Shaping a nanobody against a restriction endonuclease S subunit

The target is restriction endonuclease subunit S from Ruminococcus sp., possibly just one domain of it. The site spans helices, strands and loops, mixing hydrophobic side chains with lysines and arginines. The binder is a nanobody of 118 residues.

Target sequence: MREMKDSGVAWIGEIPAQWEVRKIASVVPVVTDFVASGSFADLRDNVKYLDTPDYAMLVRTADLSGTRDNTVYIDKHAYEYLSNSNLFGGEIILSNIGSLGNVFQYTPMYERSSLAPNAIMLNGTKCNRYLYYWFLNPIANDELKRIGSHAVQLKFNKTQLKQMAIVYPPLEDQQKIAAHLDHKCTQIDKLIALKQQKIEKLQQYKKSLIYEYVTGKKEV

Starting nanobody: QVQLQESGGGLVQAGGSLRLSCAASGTTSRIFEMGWYRQAPGKERELVAGITFLGLTDYADSVKSRFTISRDNAKNTVYLQMNSLKPEDTAVYYCAADLGGEDSYLYWGQGTQVTVSS

Predicted structure:
Amino acid sequence: MREMKDSGVAWIGEIPAQWEVRKIASVVPVVTDFVASGSFADLRDNVKYLDTPDYAMLVRTADLSGTRDNTVYIDKHAYEYLSNSNLFGGEIILSNIGSLGNVFQYTPMYERSSLAPNAIMLNGTKCNRYLYYWFLNPIANDELKRIGSHAVQLKFNKTQLKQMAIVYPPLEDQQKIAAHLDHKCTQIDKLIALKQQKIEKLQQYKKSLIYEYVTGKKEV
Amino acid sequence: QVQLQESGGGLVQAGGSLRLSCAASGTTSRIFEMGWYRQAPGKERELVAGITFLGLTDYADSVKSRFTISRDNAKNTVYLQMNSLKPEDTAVYYCAADLGGEDSYLYWGQGTQVTVSS
Repeated sequence: MREMKDSGVAWIGEIPAQWEVRKIASVVPVVTDFVASGSFADLRDNVKYLDTPDYAMLVRTADLSGTRDNTVYIDKHAYEYLSNSNLFGGEIILSNIGSLGNVFQYTPMYERSSLAPNAIMLNGTKCNRYLYYWFLNPIANDELKRIGSHAVQLKFNKTQLKQMAIVYPPLEDQQKIAAHLDHKCTQIDKLIALKQQKIEKLQQYKKSLIYEYVTGKKEV
Repeated sequence: QVQLQESGGGLVQAGGSLRLSCAASGTTSRIFEMGWYRQAPGKERELVAGITFLGLTDYADSVKSRFTISRDNAKNTVYLQMNSLKPEDTAVYYCAADLGGEDSYLYWGQGTQVTVSS
């Protein structure tokens, strides 16, 4: 029987007695974004967006969700200039403006990549995958949305994110939780895909049935 | 502080077009990003389109290829060309501005009504 304690954070509630609640700033070494690389004048002078393949990809949250028709590229100079937000794999990316609370773990999409505006990157923990699941969990995701939706704002910033609470178990527990959720979520996603496939087949059957009777291919 | 004035809303038939404008005043600072959001009755306010000061654009899936955002940096003005309008595009459209930098907030206009009739 696991002993529980009050976390001291109302929206979190009780946690295991040997676990902690920490600030994001205290446990995530890297919290950065596109504008961290320089002033607007410097960004204007060093970064141009390209619509044909080049040295690096500029990764937008729309690219991570797979909802865009085009790809934005940058040249070598811009990539080197944007080095504080370059992407190599495993980083956690949060959408922080507009549609708040989308959570991604970056998997390389191009030889070289850097993060586009309107997202925050988190990196440098010993288990980024735990951080991914922390922000996916409903209570933390709702808290991100609450912070960003205050007074009709549709944005949270790096300072607000850095002050946010996180349940922070020992590293071994983080790794076990992340591995378990990877397995369970994969199994659940497979089942969802099979059920969607069945829905599509039933929809097609219904269409065929209607066609057959209204064109007289089949007799009532 | 930054003041945003929208214009160009109105009533239009489905399949029609409208062009929204939003002028920013009250700042000598550059505005990092300007954009359009919309809110239909009973729904959450959602991003429609955004454009950075360097011209990087982003669009909601529901409006892709139908809407075009553009920006005149000299006038601190953003435009939304809305083509092939559908009844589901009916909403109050809000201009938003992000000055950028650490701890920035969005500034909002008062909104302009767009109504698309069938």

Numbering runs sequentially along each chain rather than following an antibody scheme. All structures and outcomes here are computed predictions, not measurements. Every mutation is in the nanobody, and each variant is built on and compared with the parent sequence, the best design so far.

Problem: Leu106 in CDR3 packs against the target's Ile97, Leu154 and Lys155, and makes a backbone hydrogen bond with Gln153. Does L106V do anything to predicted binding?

Solution: Yes, it weakens it sharply, leaving no reliable pose. Valine is shorter and branches near the backbone, so it probably cannot fill the same hydrophobic space.

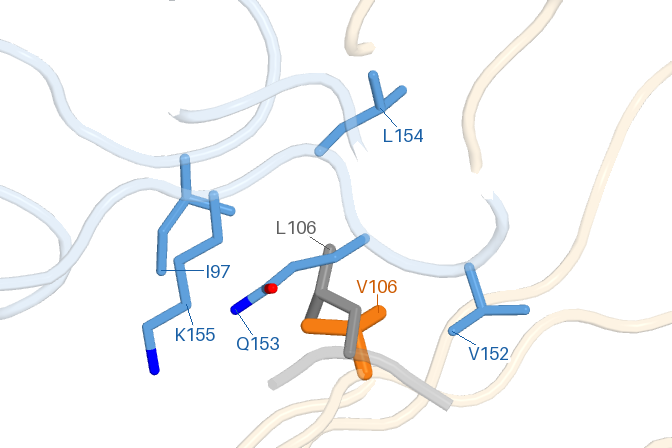
L106V, with the old side chain gray, the new one orange, and target residues including Ile97, Leu154 and Lys155 blue. Dashes in these pictures mark polar contacts in a single prediction; only those that persist from model to model count as bonds in the text.

Problem: Tyr105 in CDR3 rests on the target's Gln153. Does Y105W raise, lower or preserve predicted binding?

Solution: It preserves it. Tryptophan also rests on Gln153, and the larger ring apparently adds nothing useful. The parent sequence stays.

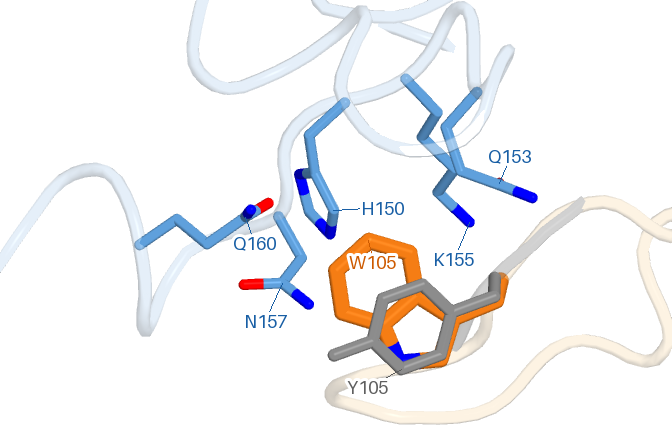
Y105W with the target's Gln153, Lys155 and Asn157.

Problem: Leu56 in CDR2 contacts the target's Tyr49, Val72 and Pro117, while Asp103 in CDR3 hydrogen-bonds to its Thr159. Suppose L56F and D103A were present. Would the modelled binder be poorer?

Solution: Yes, far poorer, with no dependable placement. Phenylalanine may crowd a snug patch, and alanine cannot make the side-chain hydrogen bond. Either could be responsible.

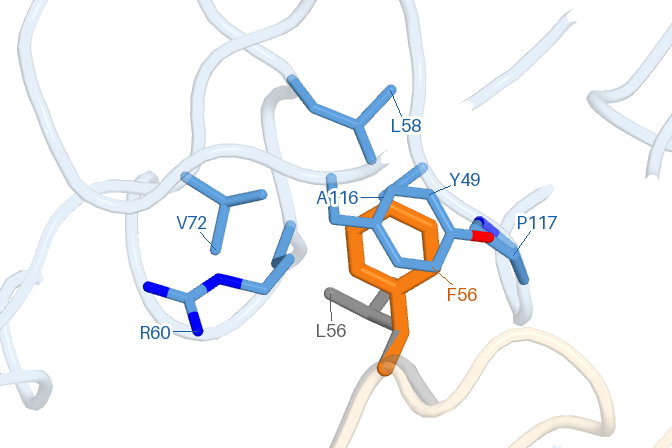
L56F, overlaid on the parent's pose, with the target's Tyr49, Val72 and Pro117.

Problem: Gly100 in CDR3 grazes the target's Phe40, and Asp103 bonds to its Thr159. Is predicted binding tighter or looser after G100M with D103H?

Solution: Much looser, and the pose becomes uncertain. Losing glycine may restrict the loop, or histidine may suit this lysine-rich region less than aspartate does.

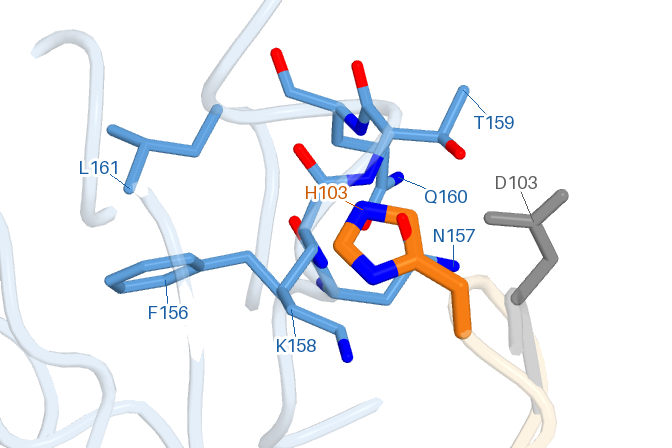
D103H, overlaid on the parent's pose, with the target's Asn157, Lys158 and Thr159.

Problem: In CDR3, Asp98 forms a salt bridge with the target's Lys155, and Gly101 brushes its Phe40. A colleague expects the D98W, G101I variant to bind more poorly than the parent sequence. Does the prediction agree?

Solution: Yes, by a wide margin, and no convincing complex emerges. The pair removes a complementary charge and adds bulk at two loop positions, either of which could disrupt the fit.

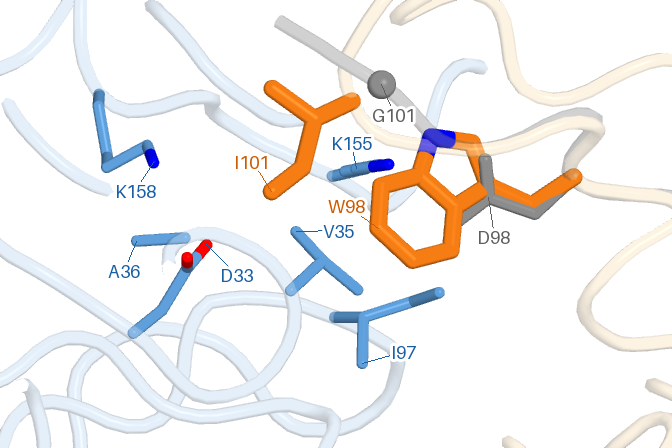
D98W and G101I, overlaid on the parent's pose, with the target's Val35, Ile97, Lys155 and Lys158.

Problem: Thr57 in CDR2 only skims the target's Arg60. Is T57S positive, negative or null for predicted affinity?

Solution: Null, most likely, so it is not kept. Serine skims Arg60 too, suggesting the methyl group does little. The nanobody's Asp58 loses its salt bridge to the target's Arg68 at no evident cost.

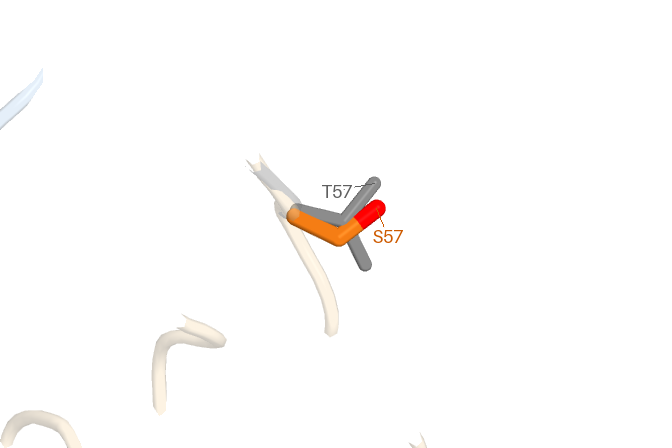
T57S, with no target residue near enough to draw.

Problem: Gly101 has only its faint contact with the target's Phe40. Does G101L alone do anything to predicted binding?

Solution: Yes, it weakens it greatly. Leucine finds no stable partner, and the nanobody's Leu106 loses contact with the target's Ile97. Glycine may allow a loop shape that larger residues resist, which would also fit the variant containing G101I.

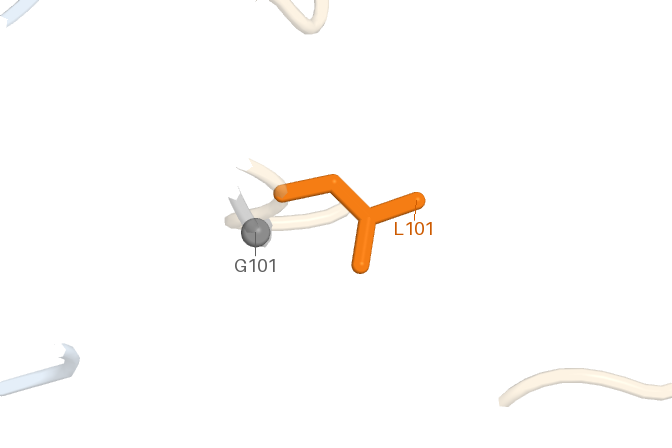
G101L, with no target residue within drawing range.

Problem: Asp58 in CDR2 pairs with the target's Arg68, and Glu102 in CDR3 with its Lys158. Do D58E and E102Y together raise, lower or preserve predicted binding?

Solution: They lower it steeply, and the nanobody has no trustworthy position. Glutamate keeps the charge but lengthens the reach, while tyrosine gives up a salt bridge. Their effects cannot be separated.

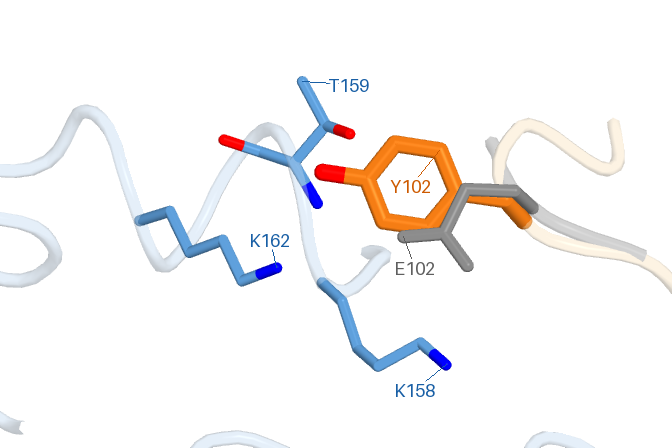
E102Y, overlaid on the parent's pose, with the target's Lys158, Thr159 and Lys162.

Problem: Glu102 and Asp103 engage the target's Lys158 and Thr159, respectively. Suppose E102L and D103P were present. Would we expect a poorer binder?

Solution: Yes, a much poorer one, without a reliable pose. The loop loses two negative charges beside a positively charged helix, and proline constrains its backbone. Both plausibly hurt.

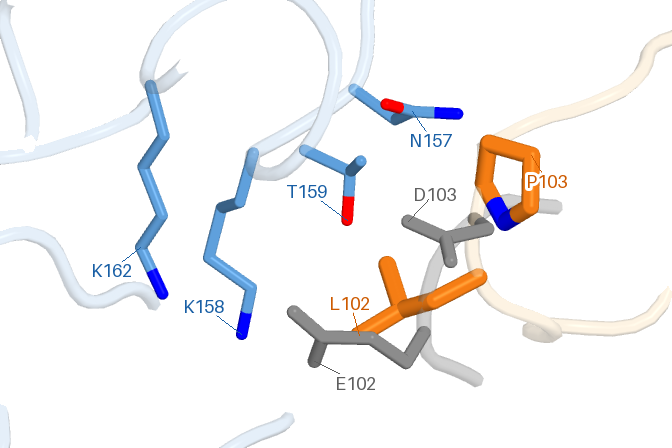
E102L and D103P, overlaid on the parent's pose, with the target's Asn157, Lys158, Thr159 and Lys162.

Problem: Arg30 in CDR1 lies against the target's Phe40, near its like-charged Arg44. Phe53 in CDR2 touches both. Is modelled binding tighter or looser after R30H with F53I?

Solution: Neither, really, and the parent sequence stays. Both new residues touch Phe40, while the charge repulsion and the packing on Arg44 disappear, perhaps offsetting each other. The nanobody's Ser104 gains a backbone hydrogen bond with the target's Lys155, and the Asp58 salt bridge is lost again.

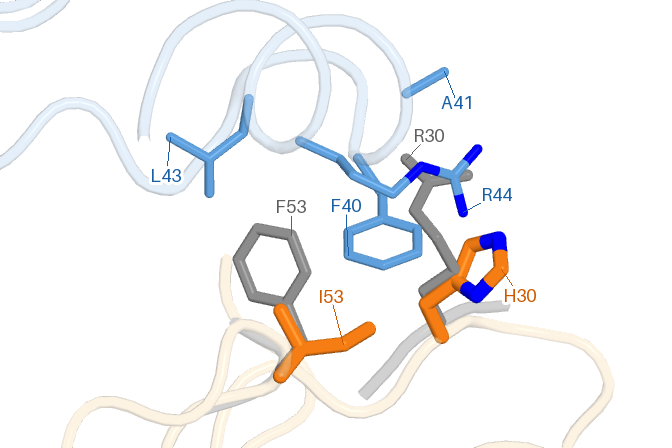
R30H and F53I with the target's Phe40, Leu43 and Arg44.

Problem: Leu99 in CDR3 hardly reaches the target's Phe40. My colleague thinks L99V binds more poorly than the parent sequence. Is that the prediction?

Solution: No, it is comparable, and the mutation is not adopted. Valine makes no lasting contact, consistent with a peripheral side chain. Small gains nearby, including the nanobody's Asp98 settling against the target's Ile97 and Lys155, bring no clear advantage.

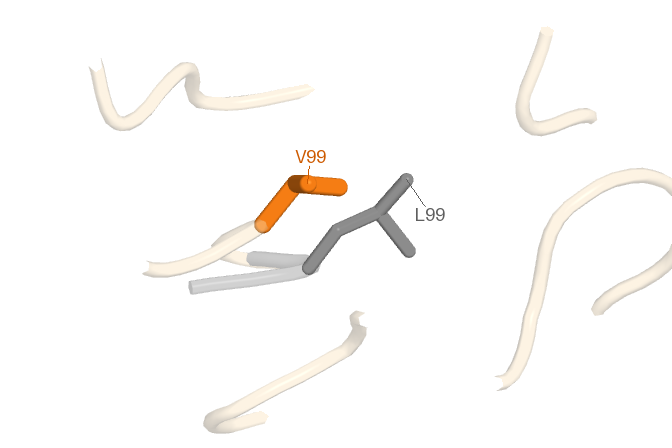
L99V, with no target residue close enough to show.

Problem: Glu102 forms a salt bridge with the target's Lys158, and Tyr105 leans on its Gln153. Is E102D with Y105I positive, negative or null for predicted affinity?

Solution: Positive, most likely, and this variant becomes the parent sequence. Asp102 keeps the salt bridge, packs against Lys158 and adds backbone-to-backbone hydrogen bonds with Lys158 and Thr159. Ile105 makes only glancing contacts, while the nanobody's Ser104 gains a backbone hydrogen bond with the target's Asn157. The shorter acid may draw the loop closer to the helix, though neither mutation is tested alone.

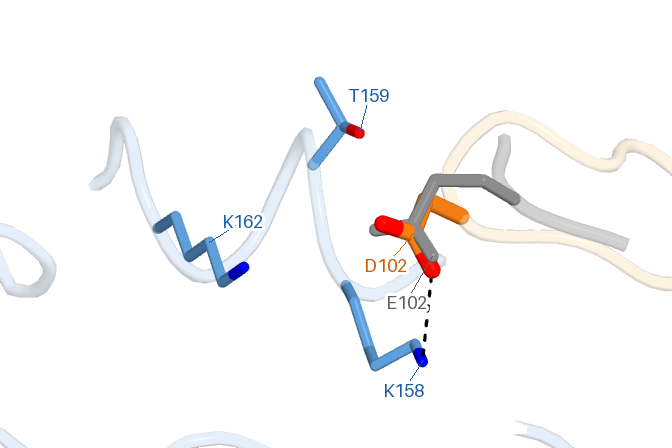
E102D with the target's Lys158, Thr159 and Lys162.

Problem: Asp58 makes a salt bridge with the target's Arg68. Does D58N do anything to predicted binding?

Solution: Yes, it weakens it drastically, and no credible pose remains. Asparagine is similar in size but neutral, which points to charge. Yet two earlier variants kept Asp58 and lost the bridge harmlessly, so that contact cannot be the whole explanation.

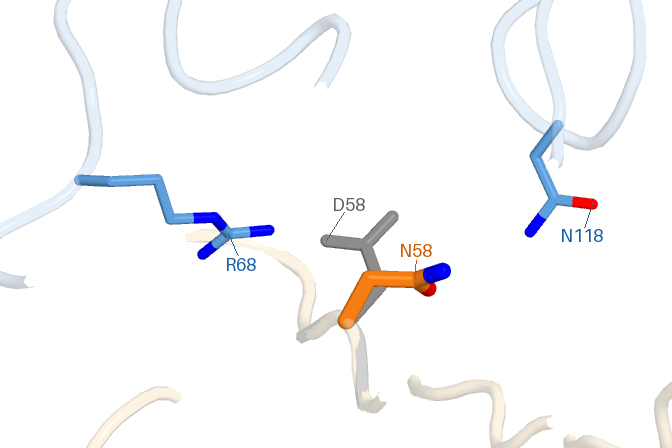
D58N, overlaid on the parent's pose, with the target's Arg68 and Asn118.

Problem: Leu99 is at the fringe of the target's Phe40, while Asp102 bonds to its Lys158 and Thr159. Do L99P and D102F raise, lower or preserve predicted binding?

Solution: They lower it severely, leaving the placement unresolved. Phenylalanine cannot supply the salt bridge, and proline may distort the loop. Every variant without an acid at 102 has fared badly, but each carries a second mutation.

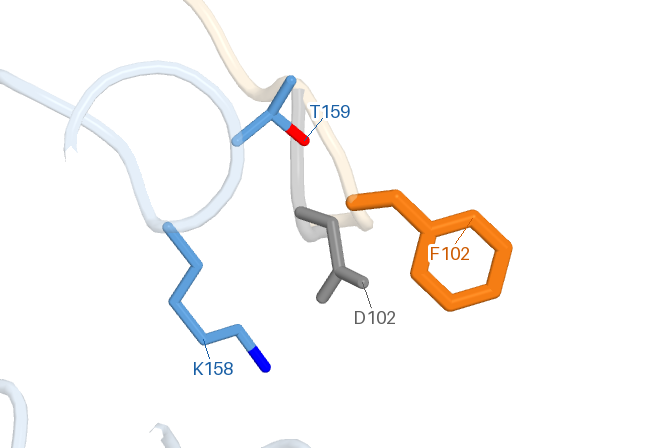
D102F, overlaid on the parent's pose, with the target's Lys158 and Thr159.

Problem: Thr52 in CDR2 sits against the target's Pro117. Suppose T52D were present. Would the predicted binder be poorer?

Solution: No, a better one, and T52D joins the parent sequence. Asp52 trades Pro117 for the target's Tyr49, packing against it and forming a hydrogen bond. A carboxylate is a good acceptor for a tyrosine hydroxyl, which probably outweighs a lost salt bridge between the nanobody's Lys64 and the target's Asp69.

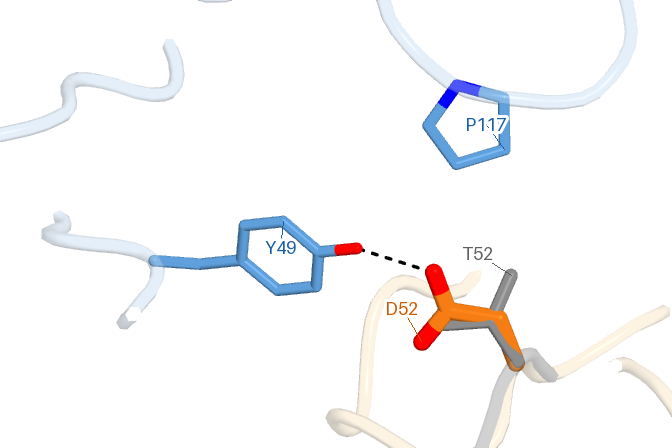
T52D with the target's Tyr49 and Pro117.

Problem: Asp52 now holds the target's Tyr49. Is predicted binding tighter or looser after D52I?

Solution: Far looser. Isoleucine packs against the target's Pro117 and Asn118 but cannot hydrogen-bond to Tyr49 through its side chain. The nanobody's Arg30, Leu56 and Leu106 also lose contacts, suggesting that hydrophobic bulk here shifts the wider interface.

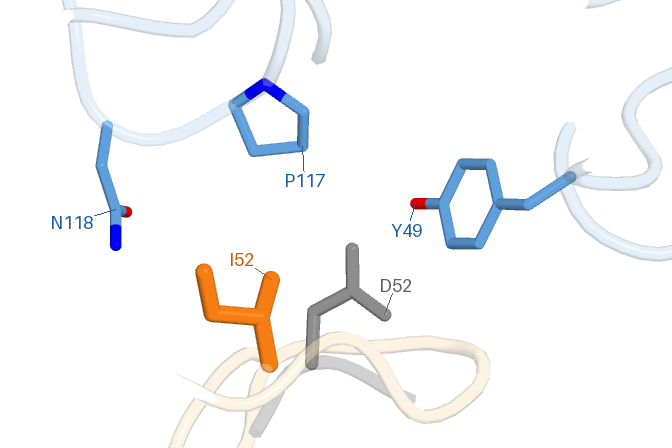
D52I with the target's Tyr49, Pro117 and Asn118.

Problem: Ser104 in CDR3 hydrogen-bonds to the target's Lys155 and, through backbone, to its Asn157. A colleague expects S104G to bind more poorly than the parent sequence. Is that borne out in the model?

Solution: Yes, predicted binding is weaker. Glycine makes neither bond, and the nanobody's Asp102 loses its salt bridge and backbone bond to the target's Lys158. Despite some new packing elsewhere, the loop seems to need serine to hold it in position.

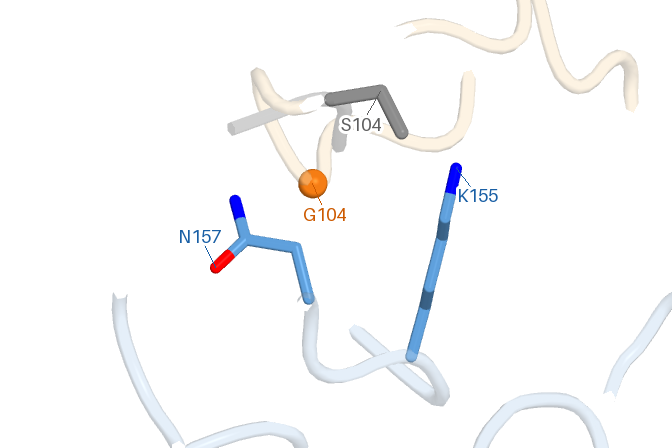
S104G with the target's Lys155 and Asn157.

The best design carries T52D, E102D and Y105I. It is predicted to bind far better than the starting nanobody, with a confidently modelled interface.

Final nanobody: QVQLQESGGGLVQAGGSLRLSCAASGTTSRIFEMGWYRQAPGKERELVAGIDFLGLTDYADSVKSRFTISRDNAKNTVYLQMNSLKPEDTAVYYCAADLGGDDSILYWGQGTQVTVSS

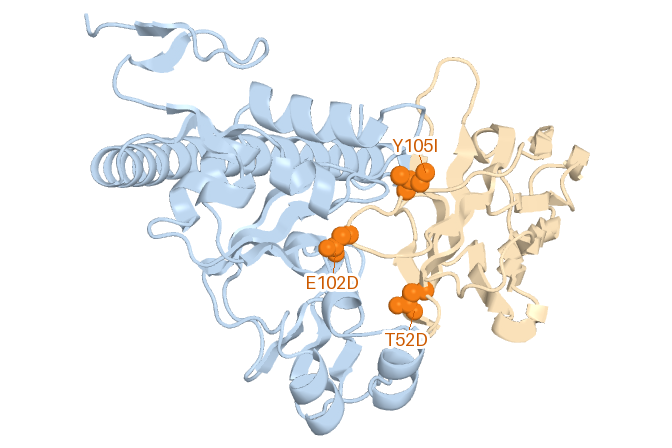
The final complex, with the target pale blue, the nanobody pale orange and the side chains that differ from the start as orange spheres.

So what does this target want? The predictions favor small polar side chains along its Lys155 to Thr159 stretch: aspartate at nanobody positions 98, 102 and 103, and serine at 104. Only the serine is tested in isolation. In CDR2, they favor Asp52 for the target's Tyr49 and Asp58 opposite its Arg68.

Hydrophobic packing supplies much of the rest. The nanobody's Leu106 meets the target's Ile97 and Leu154, and framework residues Tyr37, Arg45 and Trp108 also contact Leu154. Its Phe32, Phe53, Leu54 and Leu56 cover the target surface around Phe40, Tyr49 and Pro117. Those framework residues, Phe32 and Leu54 are never varied, so their importance is inferred from structure alone.

Nanobody positions 30, 53, 57, 99 and 105 tolerate some substitution. The predictions argue against shortening Leu106, adding bulk at Gly101, putting isoleucine at 52, neutralizing Asp58 or stripping the hydroxyl from Ser104, and, less directly, against replacing the CDR3 acids with hydrophobic residues.